# Tuning a minibinder against 5-hydroxyisourate hydrolase

The target is 5-hydroxyisourate hydrolase: MAFCVGSPATGPWPMSGTQESQADGMSEVGKGTLTTHVLNTATGLPAAGLAVRLAQLQEPGLQWMELAQRHTDADGRCQPLLAPGQAKAGTYKLHFETAEYWQGLGHTSFYPFVEVVFIITDPAQKLHVPLLISPYSYTTYRGS

The starting design is a 64-residue minibinder: GLYRIFHIKVSKEYPIAKIEIFDEDGNLVMEDELPDGMVEFANGVEPDSEDDDYIYYVLRVPKQ

In the starting model, the binder's fourth strand pairs with the target's C-terminal strand, which ends at S144. Its third strand lies across target H37, L39, R77 and H128, while its first strand meets a target loop at T41 and A42.

All structures and outcomes here come from computational prediction, and none is measured. Each design makes one or more swaps in the best sequence so far, called the parent. Swaps always refer to binder residues.

## The central patch and its surroundings

Does predicted binding go down after M30A?

Result: Yes, it goes down. In the parent, M30 on the third strand rests against target H37, L39 and L132. The alanine variant cannot be placed reliably on the target, plausibly because a lone methyl group leaves this largely hydrophobic patch unfilled.

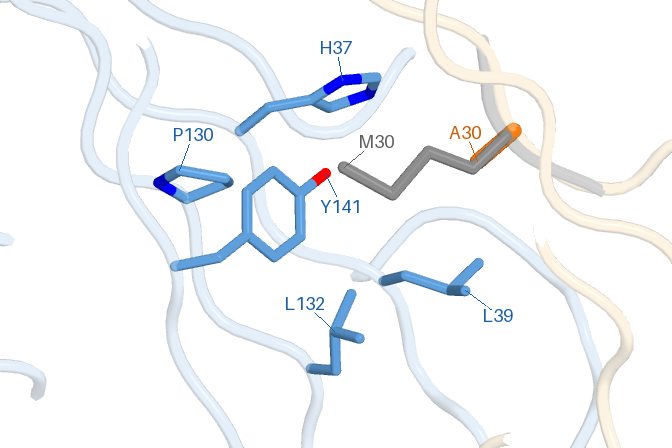
M30A laid onto the parent's pose, with the old side chain gray, the new one orange, and target H37, L39, P130, L132 and Y141 blue. These views use one predicted model apiece and draw its polar contacts as dashes; the text follows the consensus of the predictions, so the two can differ.

Is P15E a favorable swap for predicted binding?

Result: It is neutral, so the parent stays. Neither proline nor glutamate at this binder loop position makes lasting contact with the target. Elsewhere, binder L34 meets target H128 and binder E40 hydrogen-bonds to target S144, with no net benefit.

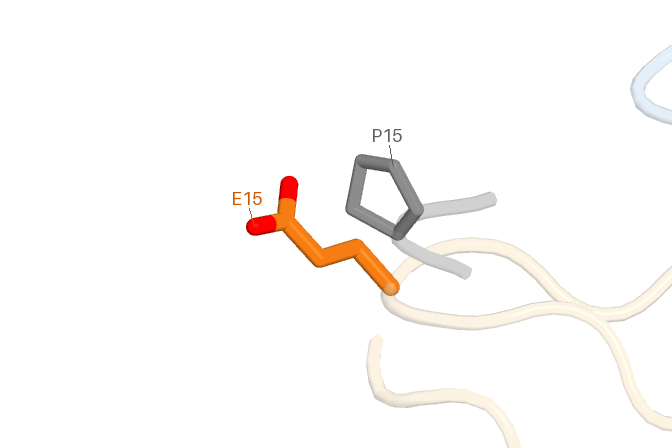
P15E, with no target residue near enough to be drawn.

With I21A/D32L, would the binder be expected to hold the target more firmly?

Result: No, far less firmly. Binder I21, on the second strand, touches target L132. Binder D32, on the third, hydrogen-bonds to target H37 and H128 and forms a salt bridge with target R77. The variant has no dependable binding geometry. It shrinks a hydrophobic side chain and removes a charge at once, so either swap or both could be responsible.

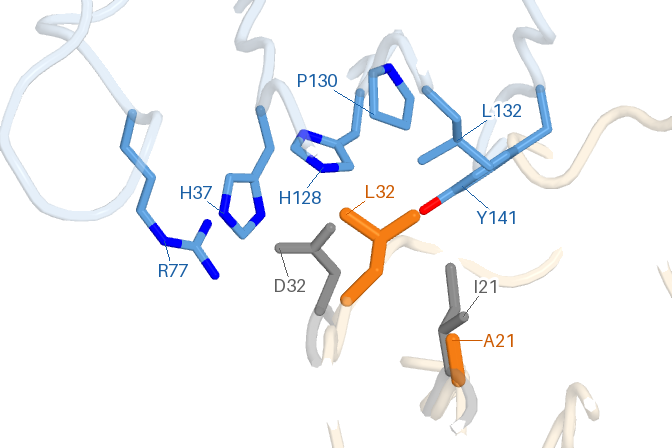
I21A/D32L laid onto the parent's pose, beside target H37, R77, H128, P130, L132 and Y141.

Is the M30V design predicted to bind more tightly than the parent?

Result: No, less tightly, and its placement is uncertain. Valine is hydrophobic, but short and branched near the backbone. Together with the alanine result, this suggests that covering target H37, L39 and L132 takes methionine's reach and flexibility.

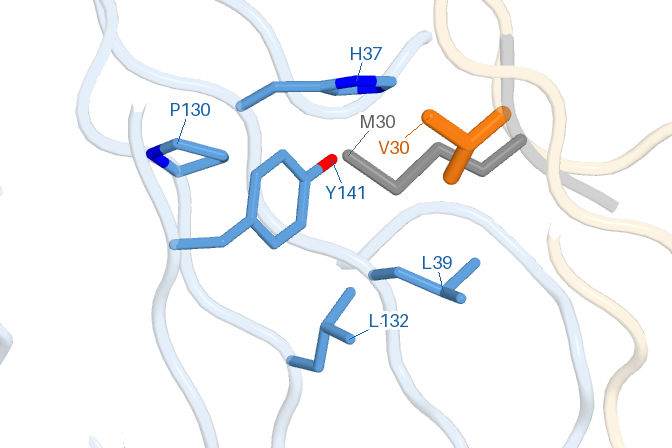
M30V beside target H37, L39, P130, L132 and Y141.

## The target's T41 loop

Does modeled binding drop with F6Y/E33D?

Result: No, it rises, and this design becomes the parent. On the binder's first strand, F6 leans on target T41. Tyrosine keeps that contact, reaches target G44 and hydrogen-bonds to the backbone of both. Binder residue 33 only grazes target H128, whether glutamate or aspartate. The new hydroxyl offers a tempting explanation, but neither swap is tested alone, so the gain belongs to the pair.

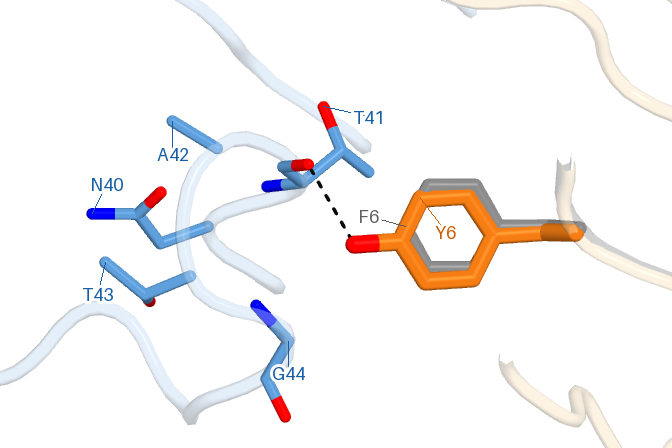
F6Y beside target N40, T41, A42, T43 and G44.

## Along the target's C-terminal strand

Is M38D a favorable change for computed binding?

Result: Yes, favorable, and it is carried forward. Binder M38, on the fourth strand, lies against target S144 and shares a backbone hydrogen bond with it. Aspartate keeps the bond and loses the packing, so the contacts do not explain the gain. A negative charge may simply suit the neighborhood of target R142.

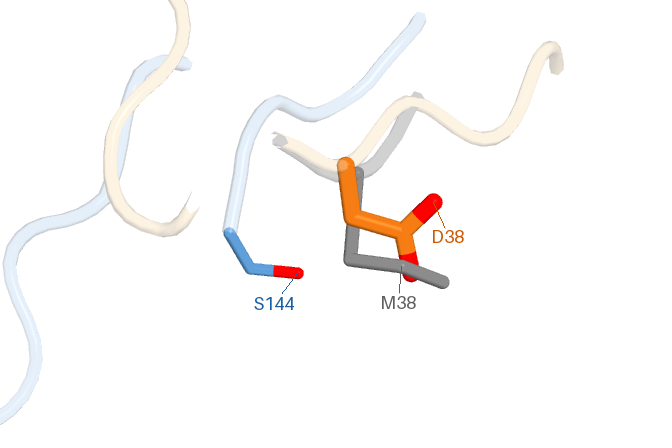
M38D beside target S144.

Would E40F give a firmer predicted hold on the target?

Result: No, a less firm one. Binder E40 engages target R142 through both a backbone hydrogen bond and a salt bridge. Phenylalanine preserves only the backbone bond. Losing the charge pair probably costs more than is recovered by a new hydrogen bond from the binder's N43 backbone to target T139.

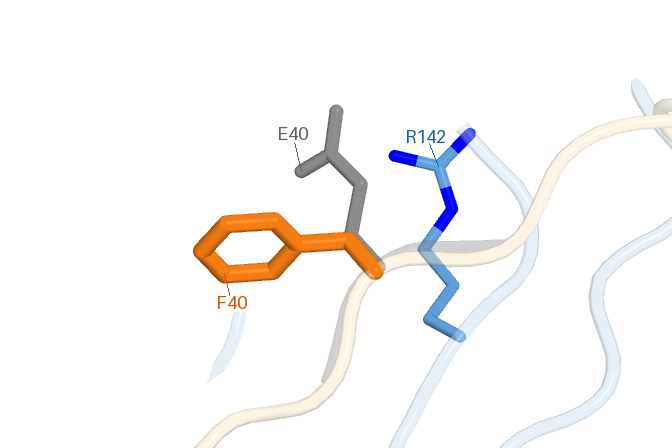
E40F beside target R142.

Is the A42S design expected to bind more tightly than the parent?

Result: Yes, more tightly, making it the new parent. Binder residue 42 sits in the loop after the fourth strand. Serine retains alanine's packing and backbone pairing with target T140, and its hydroxyl adds a hydrogen bond to that residue's backbone. Next door, binder N43 gains hydrogen bonds to target T139, which may help fasten this end of the paired strands. Binder L34 also picks up target Y141, while binder L59 slips away from target T139.

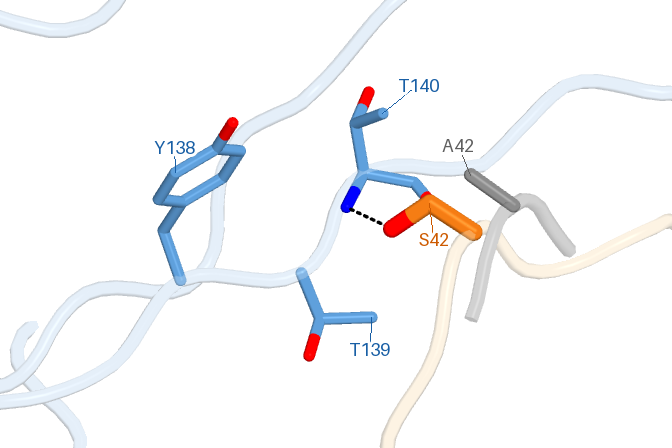
A42S beside target Y138, T139 and T140.

Does predicted binding fall after D38S/V39T?

Result: Yes, it falls. Binder S38 keeps the backbone pairing with target S144 and adds a side-chain hydrogen bond, and binder T39 still touches target Y141. Farther off, binder P62 loses target S137. The missing charge at 38 or the added polarity against an aromatic ring could be the cause, but this design cannot separate them.

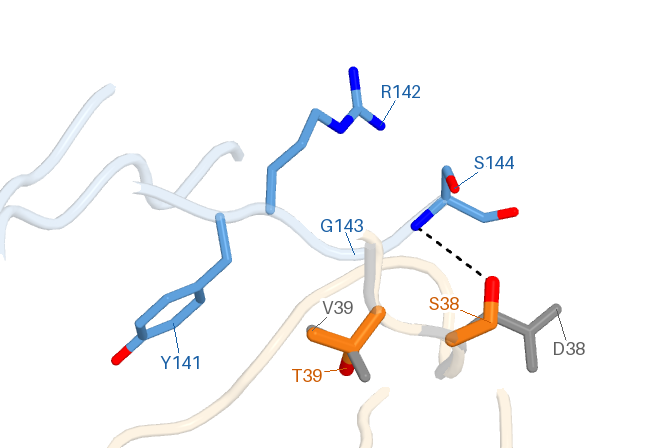
D38S/V39T beside target Y141, R142, G143 and S144.

## Between the central patch and the paired strands

Is I21R/S42V favorable for modeled binding?

Result: No, it is strongly unfavorable, and no trustworthy complex emerges. Arginine puts a long, charged side chain where binder I21 meets the hydrophobic target L132. Valine removes the hydroxyl that links binder S42 to the backbone of target T140. Both look costly, though their shares are unknown.

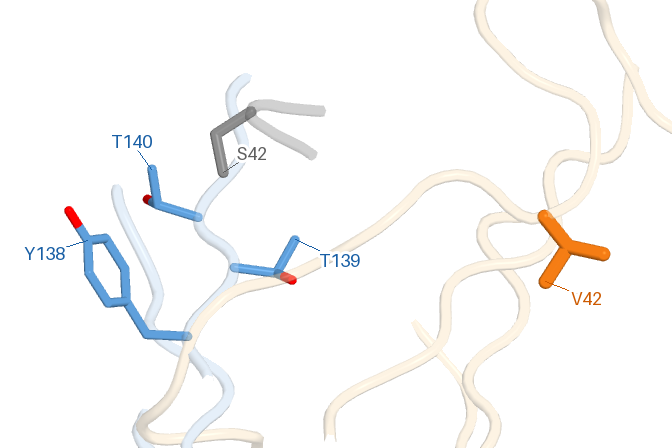
S42V laid onto the parent's pose, beside target Y138, T139 and T140.

With D32N, would the binder be expected to hold on more firmly?

Result: No, less firmly. Asparagine has nearly aspartate's shape and hydrogen-bonds to target H37, R77 and H128. However, the salt bridge to R77 and the packing against H37 disappear. Binder M30 gains target P130, and binder P62 loses target S137. A setback from so conservative a swap suggests that the charge itself matters.

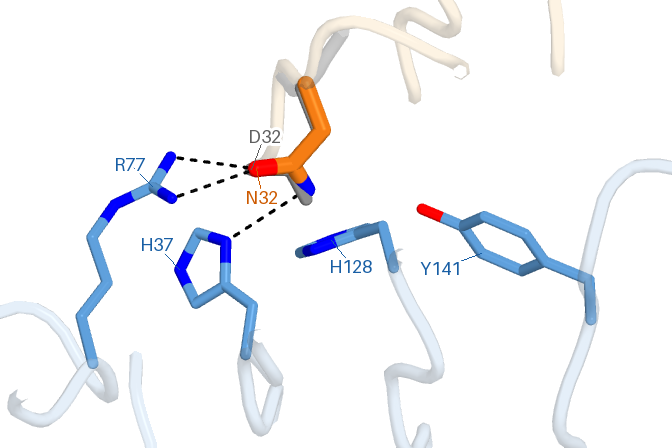
D32N beside target H37, R77, H128 and Y141.

Is the V29L/D38P design predicted to bind more tightly than the parent?

Result: No, less tightly. Binder V29, on the third strand, touches target L39 and G44, whereas the larger leucine keeps only G44. Binder P38 still bonds to target S144 through its backbone but carries no charge. Binder I21 and F41 gain contacts with target L39 and T139, respectively, while binder P62 leaves target S137. This design alone cannot assign the loss to either swap.

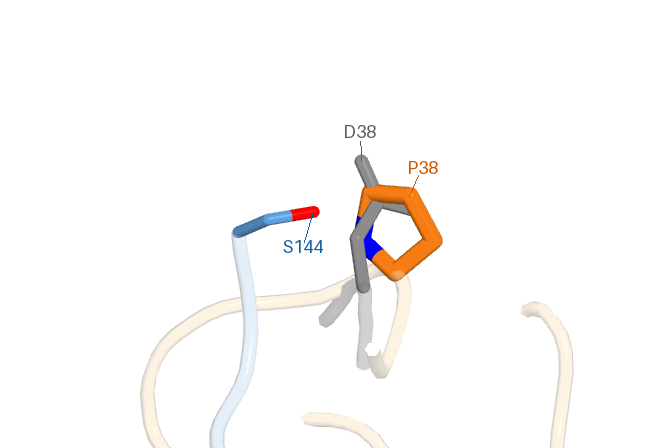
The D38P swap of V29L/D38P, beside target S144.

Does computed binding go down with D38P alone?

Result: Yes, it goes down, so proline is a liability even without V29L. The backbones of binder P38 and D36 both gain hydrogen bonds to target S144, while binder P62 again loses target S137. The extra bonds may fail to make up for the lost charge or for the constraint that proline puts on a strand.

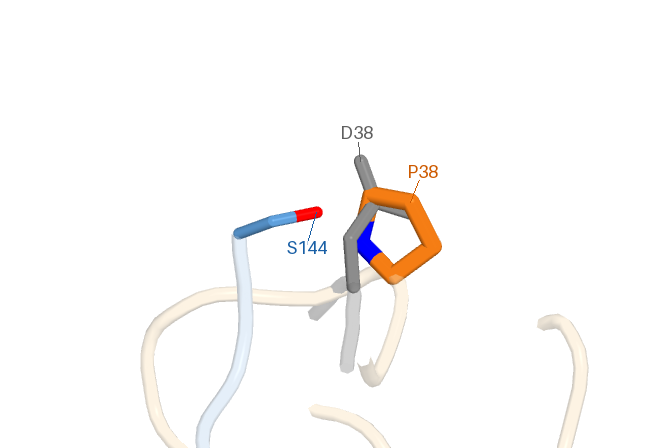
D38P beside target S144.

## Around the rim and the histidine pair

Is D36N a favorable swap for predicted binding?

Result: It is neither favorable nor harmful, and D36 stays. In this binder loop, asparagine keeps aspartate's hydrogen bond to target Q125 and settles against target Q125 and S144. Binder P35 also gains contact with target H128. In this parent, either polar side chain seems to serve.

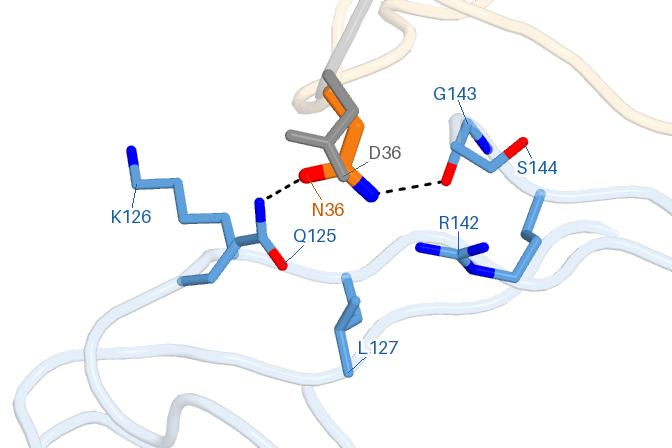
D36N beside target Q125, K126, L127, R142, G143 and S144.

Would R4E/L59Y make the modeled grip firmer?

Result: No, it makes it less firm. On the binder's first strand, R4 rests on target A42, whereas glutamate only skims that loop. On the sixth strand, tyrosine turns L59's glancing contacts with target L132 and T139 into closer packing. Binder N43 gains a hydrogen bond to the backbone of target Y138, but binder P62 loses target S137. The charge reversal, the larger ring or both may be at fault.

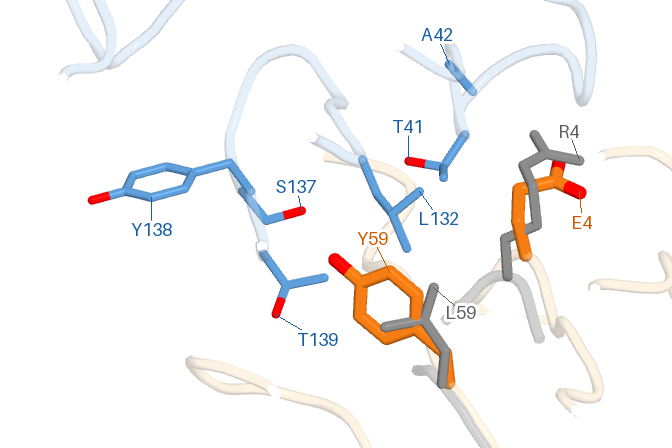
R4E/L59Y beside target T41, A42, L132, S137, Y138 and T139.

Is the D32F design expected to bind more tightly than the parent?

Result: No, far less tightly, and its position on the target is unresolved. A phenyl ring cannot replace aspartate's hydrogen bonds to target H37 and H128 or its salt bridge to target R77, and it may crowd the site. Asparagine's milder loss fits this reading, since it gives up the charge but still makes hydrogen bonds.

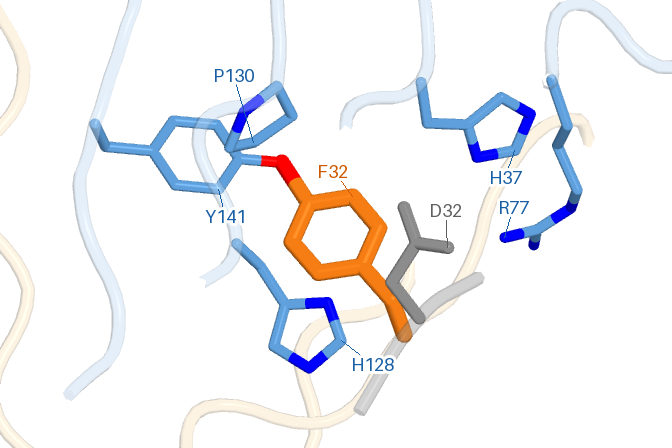
D32F beside target H37, R77, H128, P130 and Y141.

## The ends of the interface, at target S144 and S137

Does predicted binding decline after P35D?

Result: No, it improves, and this design becomes the parent. Like proline, aspartate in this binder loop lies against target K126. Now the backbones of binder D35 and D36, and the D36 side chain, also hydrogen-bond to target S144. Binder M30 gains target P130, while binder L34 loses target Y141. Removing the proline ring may let the loop fit around the target's C-terminus. The nearby lysine could also favor an acid, though no salt bridge to it appears.

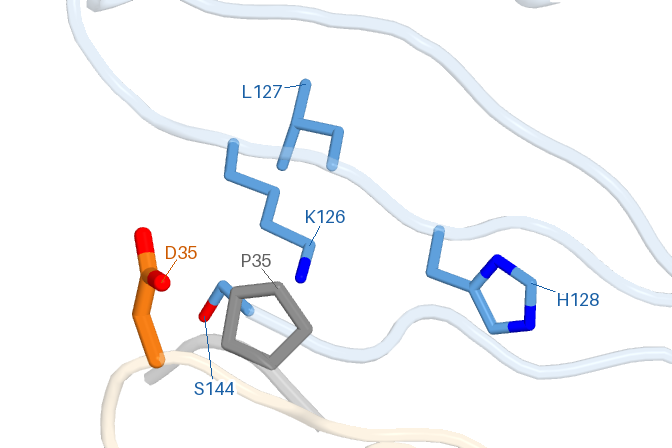
P35D beside target K126, L127, H128 and S144.

Is D38P favorable for computed binding in this new parent?

Result: No, it is strongly unfavorable. Here binder D38 forms a salt bridge with target R142, which proline gives up while staying bonded to target S144. Binder D35 loses its backbone bond to S144, binder D36 loses its side-chain bond to it, and binder M30 leaves target P130. New contacts from binder R4 and L34 do not compensate. The swap probably costs more than before because this parent has a richer local network to disturb.

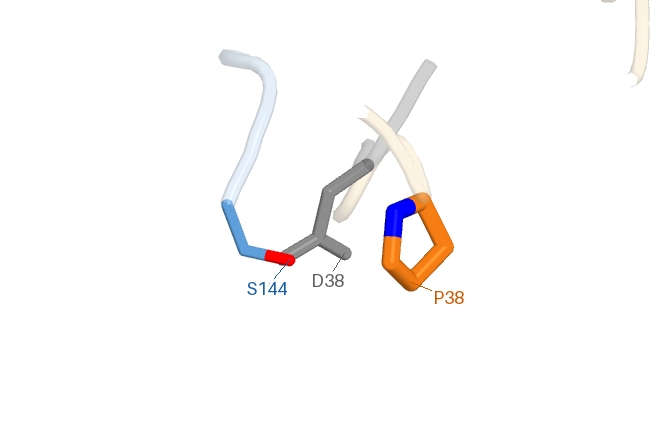
D38P beside target S144, with the parent binder laid onto the new pose.

With P62M, would the binder be predicted to hold the target more firmly?

Result: No, less firmly. Binder P62, on the sixth strand, sits against target S137, while methionine finds no stable partner. Across the interface, binder L34 loses target G143, and binder D35 and D36 lose their backbone pairing with target S144, although other contacts to S144 form. The compact proline may help seat the whole binder.

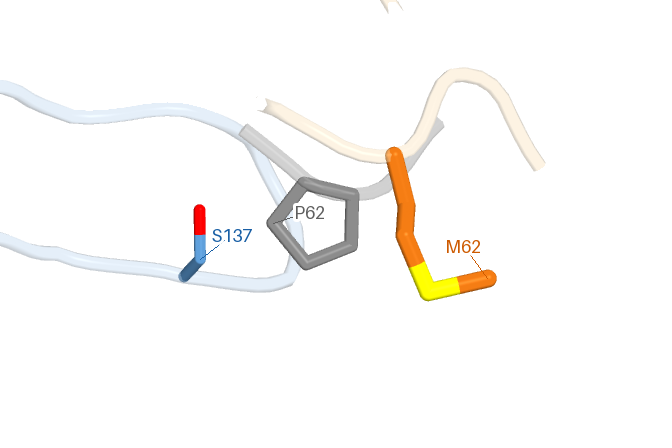
P62M beside target S137.

## What this target wants from a binder

The best design overall carries F6Y/E33D/P35D/M38D/A42S. It is predicted to bind far better than the starting design, and its interface is modeled with confidence.

Its sequence is: GLYRIYHIKVSKEYPIAKIEIFDEDGNLVMEDDLDDGDVEFSNGVEPDSEDDDYIYYVLRVPKQ

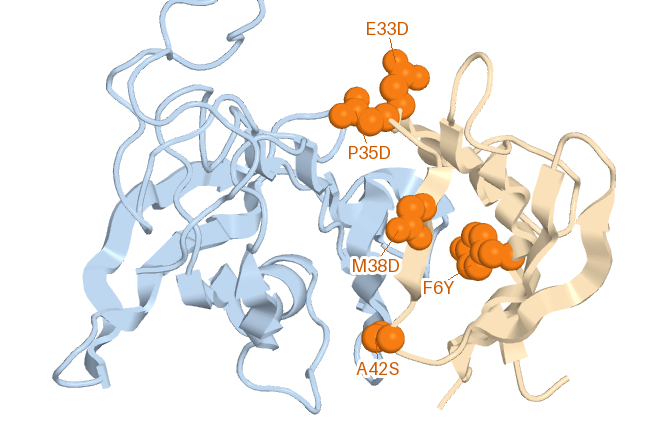
The whole final complex, with the target pale blue, the binder pale orange and the side chains that differ from the start shown as orange spheres.

At the center, the predictions favor hydrophobic cover for target L39 and L132, supplied by binder I21, V29 and a long, flexible M30. Beside that patch, they favor a small acid at binder position 32 to engage target H37, R77 and H128 together.

Along the target's C-terminal strand, they favor backbone pairing supported by matching side chains. Binder D38 and E40 offer negative charges to target R142, while binder I19, V39 and F41 offer hydrophobic surface to target Y141. At one end, serine at binder position 42 bonds to the backbone of target T140. At the other, aspartate in place of binder P35 accompanies a closer fit around target S144. On the rim, binder P62 meets target S137, and binder Y6 bonds to the target's T41 loop, though its benefit is seen only together with E33D.

The predictions argue against shortening binder M30, removing the charge at binder positions 32, 38 or 40, putting proline at 38, or trading P62 for methionine. They also show that new contacts alone are a poor guide, since several designs gain hydrogen bonds or packing while their predicted binding stays level or falls.